# Designing a minibinder against a Stachybotrys EthD domain

A phenylalanine on a proline-dotted helical stretch marks this site on the EthD domain-containing protein from Stachybotrys. The binder is an 89-residue helical miniprotein.

Target: MAFSSTVLYPKNKESTFDMEYYLNTHMPLVHEVWGPSGMQGWQVIKYDANVGVPFSVAAILTWKDEASYEAGRSSPRTPEIFADIPKFSNETPLFLSGAMFTSK

Starting binder: MSKLEYIKETAEDALKFFGKFGKKLFGEDYEEVMRLLEEIRKDAVEGKKDLIIKHAKELKKIVEKHAETLKNTPAEIMLLDFIFLAINQ

Predicted structure:
Amino acid sequence: MAFSSTVLYPKNKESTFDMEYYLNTHMPLVHEVWGPSGMQGWQVIKYDANVGVPFSVAAILTWKDEASYEAGRSSPRTPEIFADIPKFSNETPLFLSGAMFTSK
Amino acid sequence: MSKLEYIKETAEDALKFFGKFGKKLFGEDYEEVMRLLEEIRKDAVEGKKDLIIKHAKELKKIVEKHAETLKNTPAEIMLLDFIFLAINQ
């Protein structure tokens, strides 16, 4: 069963997020590190600033299956991904994961 | 990559991450977390395996104290695997 992980960056009065760095540097690093473990794709969403939700940016990652997600998470290179976060965000994100019940 | 090299590199990555986010995550324990990560990095460079274990066990106690704050964050993922390997090398 396909599996998804979602990375949510908090929004508040003082939060900052460098989308250019994220798309051009950080996500290519993520692909390099987690692609071999079965991460198949990703989508980045910037939420409308006017909505009253506590998040500004989400990355939705698609994995072959749960085992692939666990292998990626446990990769010895995963710390490189997390150490890069200060380069583009002043907020540490929340991680969510789950089985992908359907997609069309 | 050797176990000592992995421990050194992961400590370096943790220092970068917690240098930015550690005060928010660990509050009063921030300085001690940073000290222990630097000690583990240094111990790994010098190959002092018994000191790695000692400092990793000290770090483990602090991480357990803050488990709720770390849940569902990069810190949880990074530190749990790192501490386990450092103690059980």

All structures and outcomes here are computed, with predictions standing in for laboratory measurements. Every replacement is in the binder, and each design is made from, and compared with, the best design so far.

## F to A at position 21

Q: F21, in the binder's first helix, rests against target I85, P86, N90, E91 and T92. What does alanine do?

A: It is predicted to be very harmful, and no reliable complex emerges. A methyl group probably cannot fill the ring's space.

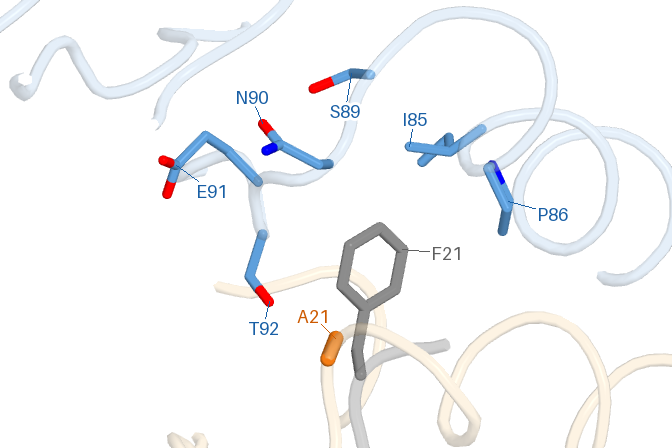
F to A at position 21 near target I85, P86 and T92, with the old side chain gray, the new orange and target residues blue. In every panel, a dashed line is a polar contact in that particular model; the text counts only contacts that most of the models share.

## D to W at position 13, F to L at 21, M to V at 78

Q: D13 touches target P79 and A83, while M78, in the fourth helix, meets target P79 and F82. What if both change along with F21?

A: The design comes out far behind in the prediction, without a dependable binding arrangement. No single replacement can be blamed.

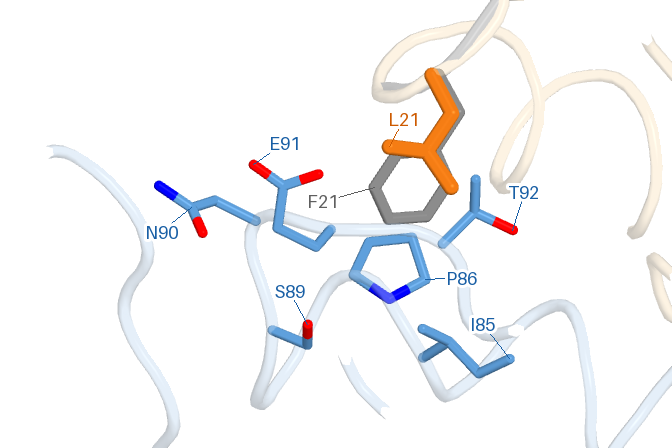
F to L at position 21, overlaid on the earlier pose, near target I85, P86 and T92.

## T to V at position 10, D to N at 13, K to N at 24

Q: In the first helix, T10 and D13 share target P79, and K24 forms a salt bridge with target E91. How does this uncharged trio fare?

A: Affinity is expected to fall sharply. V10 and N13 keep their neighbours, but the bridge disappears and binder F17 leaves target T92. The lost charges may matter.

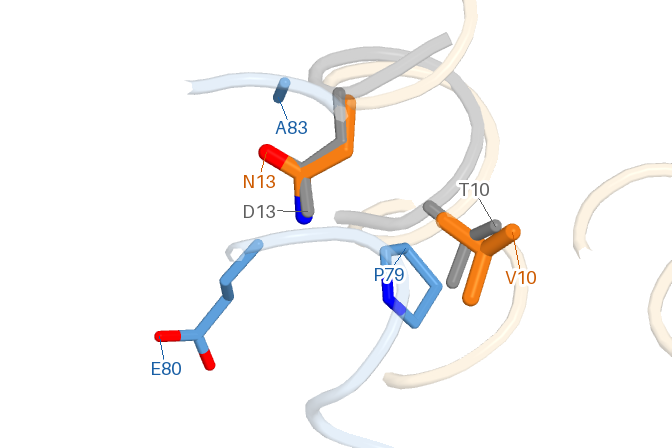
D to N at position 13 and T to V at 10, beside target P79, E80 and A83.

## K to Q at position 16, L to F at 25, N to R at 72

Q: K16 touches target A83, L25 grazes target T92, and loop residue N72 hydrogen-bonds to target F95, backbone to backbone. What follows?

A: The replacements are predicted to impair binding. Q16 bonds to the backbone of target A83, F25 reaches target T92 and R72 adds target L94. Binder F17 loses T92, however, which may offset those gains.

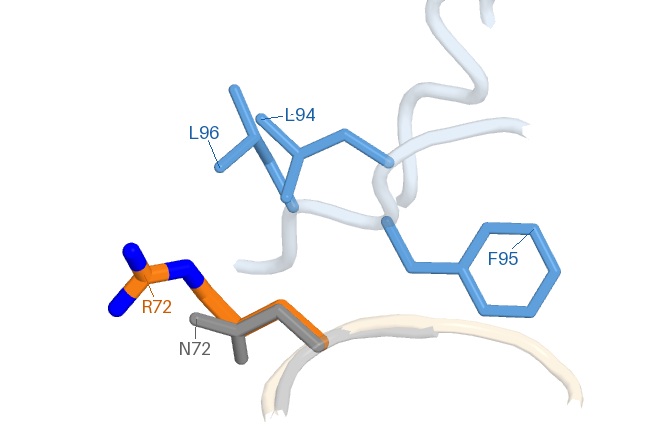
N to R at position 72, beside target L94, F95 and L96.

## Y to E at position 6, D to G at 13, F to Y at 21

Q: Y6, early in the first helix, leans on target P76. What if it changes with D13 and F21, which cover target P79 through T92?

A: The combination is predicted to be severely harmful, leaving the binder's placement uncertain. Glycine may loosen the helix, or tyrosine's hydroxyl may fit poorly; the effects cannot be separated.

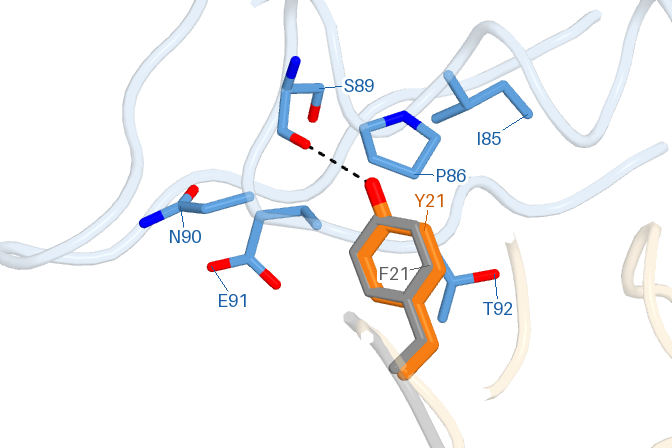
F to Y at position 21, near target I85, P86 and T92.

## L to I at position 25, N to K at 72, P to Q at 74

Q: L25 skims target T92, N72 bonds to target F95, and P74, in the fourth helix, nestles against target F82, I85, P93 and F95. What happens?

A: This design falls far behind in the prediction. Q74 keeps only target F82 and F95, I25 drifts off, and both the backbone bond and binder K24's salt bridge vanish. Proline's compact, nonpolar ring may suit this spot better.

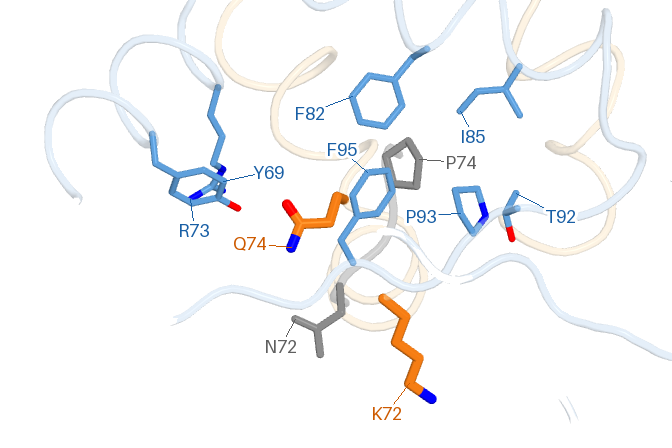
P to Q at position 74 and N to K at 72, near target F82, I85, P93 and F95.

## M to Q at position 78

Q: M78 lies against target P79 and F82. How does a polar side chain of similar length compare?

A: It is expected to reduce affinity greatly. Q78 retains only target F82, and binder F17 loses target T92, although binder Y6 gains a hydrogen bond to target P76's backbone. An amide probably suits this greasy surface poorly.

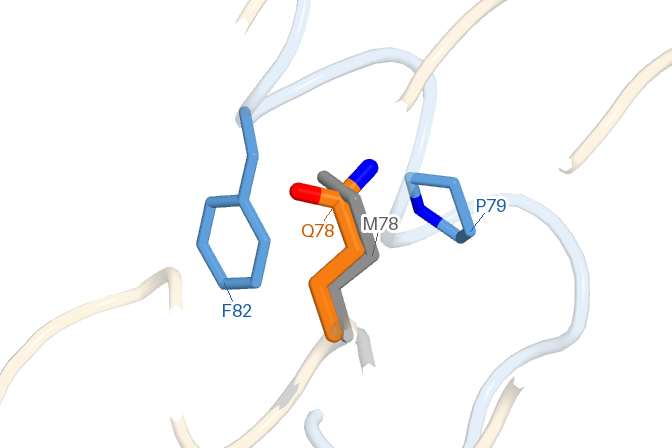
M to Q at position 78, beside target P79 and F82.

## Y to F at position 6

Q: Y6 touches target P76. Does its hydroxyl matter?

A: Removing it is predicted to be harmless, with no real gain. F6 keeps the contact, suggesting the hydroxyl contributes little. Y6 stays for now.

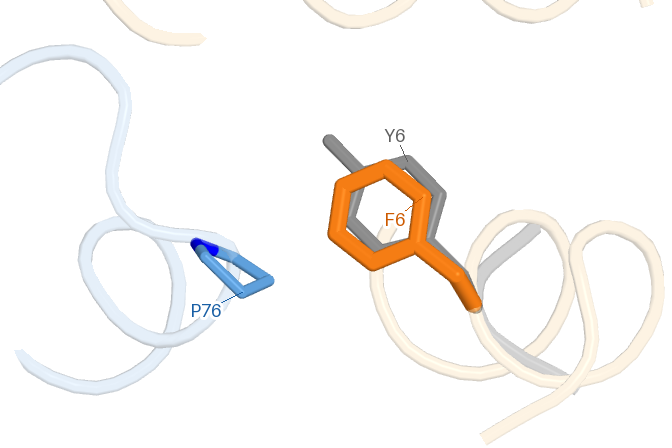
Y to F at position 6, beside target P76.

## D to T at position 13

Q: D13 sits against target P79 and A83. What does threonine do there?

A: It is predicted to impair binding drastically, and the complex becomes uncertain. Aspartate's short, charged side chain may be needed, though its contacts do not reveal why.

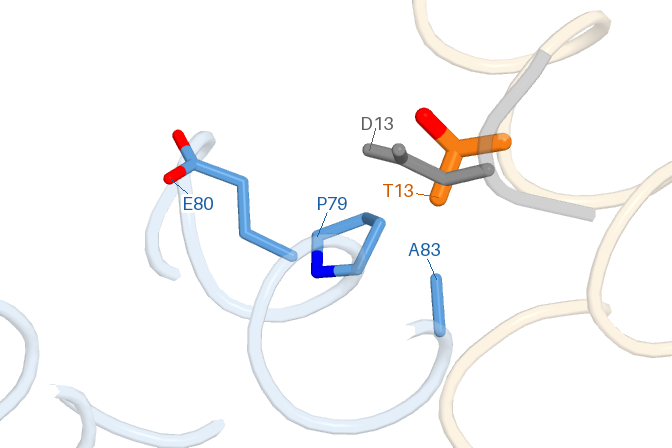
D to T at position 13, near target P79, E80 and A83.

## K to L at position 16, N to R at 72, M to L at 78

Q: K16 meets target A83, N72 bonds to target F95, and M78 spans target P79 and F82. How do these replacements fare?

A: They come out behind in the prediction. L16 and R72 preserve their contacts, but L78 loses target F82, perhaps lacking methionine's reach.

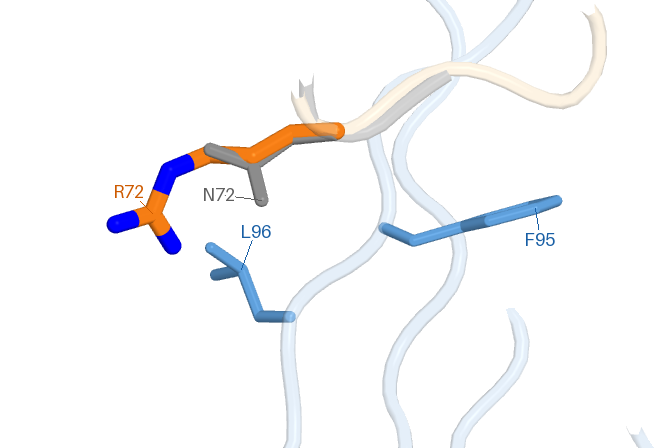
N to R at position 72, beside target F95 and L96.

## Y to V at position 6, F to K at 17, N to M at 72

Q: Y6 touches target P76, N72 bonds to target F95, and F17, midway along the first helix, contacts target F82 and T92. What results?

A: Expected affinity drops steeply, and no trustworthy arrangement is found. Putting a charge against target F82 is one plausible cause.

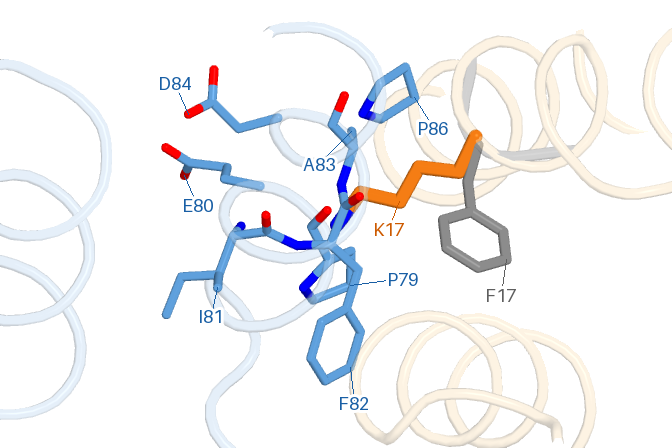
F to K at position 17, overlaid on the earlier pose, near target F82, A83 and P86.

## Y to E at position 6

Q: Y6 rests on target P76. What does glutamate do on its own?

A: It is predicted to improve binding, and this becomes the best design so far. E6 still touches target P76. Elsewhere, binder N72 gains target L96 and binder D81 forms a salt bridge with target R73, while binder P74 loses target F95. The benefit may come from a small shift of the whole binder.

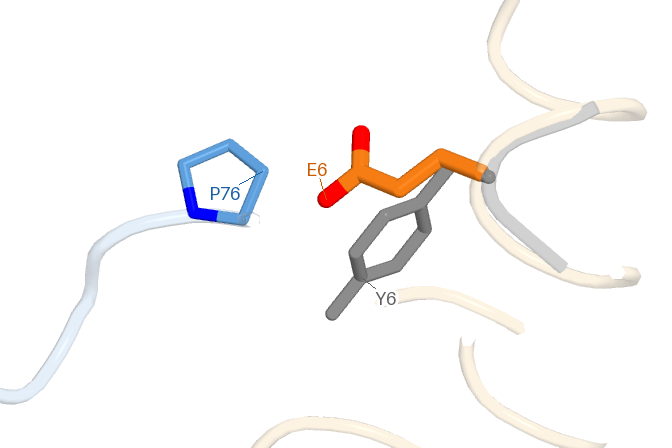
Y to E at position 6, beside target P76.

## F to S at position 21

Q: With E6 in place, F21 still covers target I85, P86 and N90 through T92. What about serine?

A: The prediction puts it far behind. S21 only brushes target T92, and binder D81's bridge is lost, though binder T73 reaches T92. As with alanine, the missing ring is the likely cause.

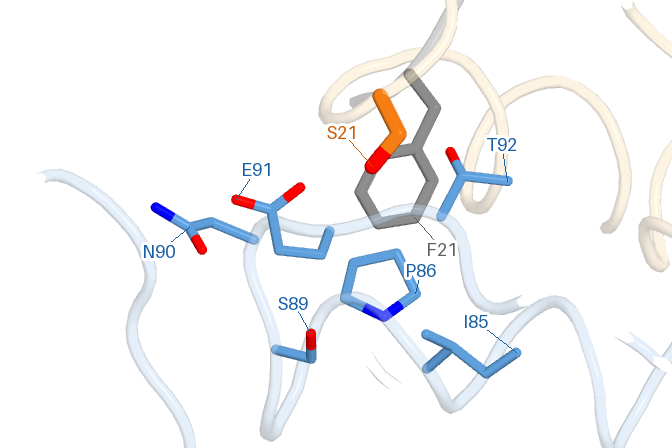
F to S at position 21, near target I85, P86 and T92.

## D to H at position 13, F to L at 21, I to N at 77

Q: I77, in the fourth helix, touches target R73, F82 and F95. What if it changes with D13, by target P79, and F21, by target I85?

A: The design is expected to reduce affinity. H13 adds target E80 and N77 hydrogen-bonds to target R73, but N77 loses target F95 and L21 loses target I85 and T92. Neighbouring binder residues take up those last two contacts, apparently without fully compensating.

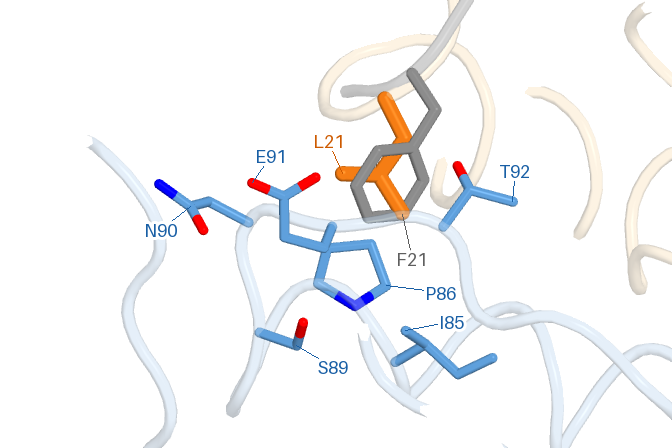
F to L at position 21, near target I85, P86 and T92.

## K to I at position 16, F to Y at 17, L to E at 51

Q: K16 touches target A83, F17 meets target F82 and T92, and L51, in the third helix, makes no lasting target contact. What is the effect?

A: Together the replacements are predicted to be helpful, and all three are carried forward. I16 stays on target A83, and E51 remains off the interface. Y17 keeps both ring contacts and hydrogen-bonds to target T92. That bond may help, but its share is not isolated.

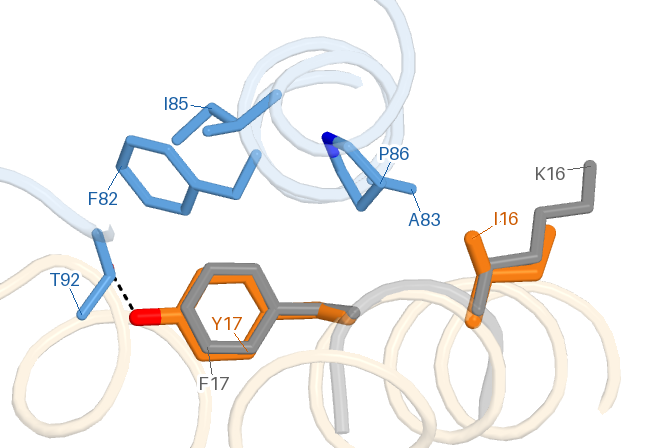
F to Y at position 17 and K to I at 16, near target F82, A83 and T92.

## T to N at position 10

Q: T10 lies against target P79. How does asparagine compare?

A: It comes out about level in the prediction. N10 keeps the contact, so either small polar residue seems adequate. T10 is retained.

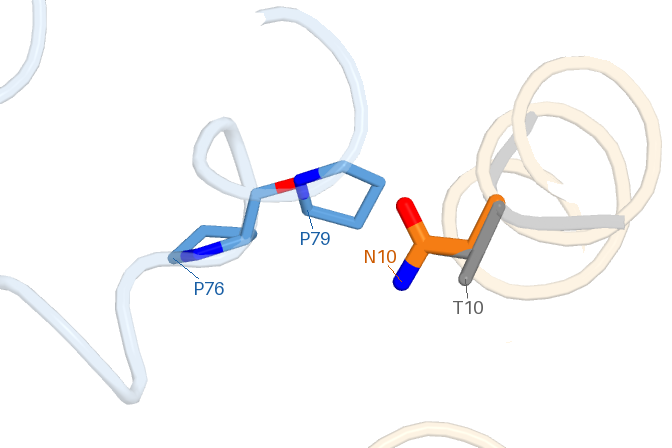
T to N at position 10, beside target P76 and P79.

## D to R at position 13, M to R at 78, D to E at 81

Q: D13 touches target P79 and A83 and now bonds to target E80's backbone. M78 meets target F82, and D81, also in the fourth helix, now only grazes target R73 and S74. What follows?

A: The replacements are predicted to be very harmful, yielding no credible complex. Two long, charged arginines may crowd the surface around target P79 and F82.

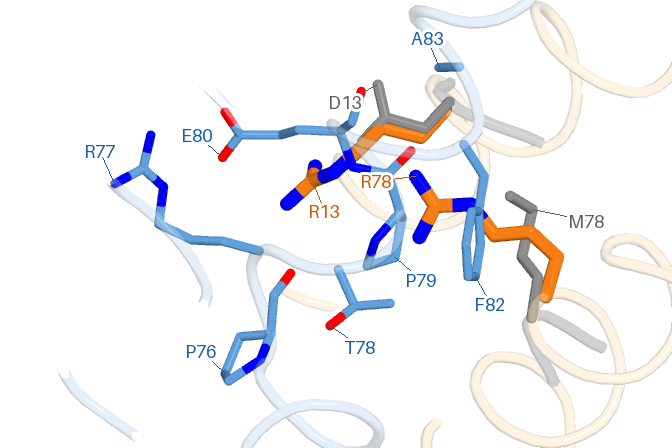
D to R at position 13 and M to R at 78, overlaid on the earlier pose, near target P79, E80 and F82.

## The final design

The best design overall carries E6, I16, Y17 and E51. It comes out far ahead of the start in the prediction, with a confidently modelled interface.

Final binder: MSKLEEIKETAEDALIYFGKFGKKLFGEDYEEVMRLLEEIRKDAVEGKKDEIIKHAKELKKIVEKHAETLKNTPAEIMLLDFIFLAINQ

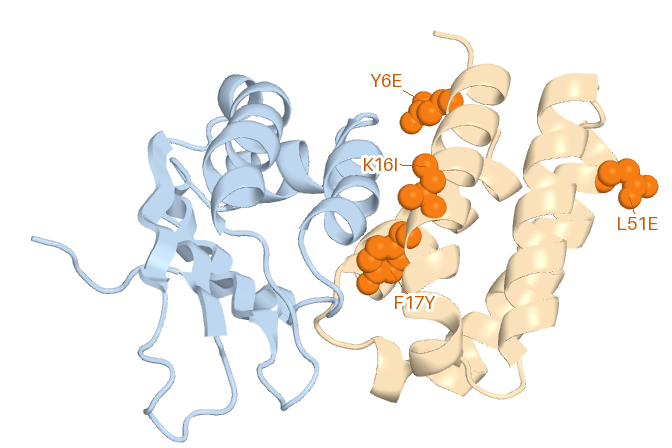
The final complex, with the target pale blue, the binder pale orange and side chains that differ from the start as orange spheres.

## What this target wants

The predictions favor a nonpolar core around target F82, I85 and P86. In the binder, that means phenylalanine at 21, an aromatic ring at 17 and methionine at 78. Tyrosine at 17 can also hydrogen-bond to target T92. Binder P74 and I77 complete the core, though both were replaced only in combinations.

Around it, the predictions favor aspartate at binder position 13, glutamate at 6 and a small polar residue at 10. Binder K24's salt bridge to target E91 and binder N72's backbone bond to target F95 also seem worth keeping.

They argue against shrinking binder F21, replacing binder D13, or bringing amides and charges against target F82. Extra contacts elsewhere do not appear to make up for a disturbed core.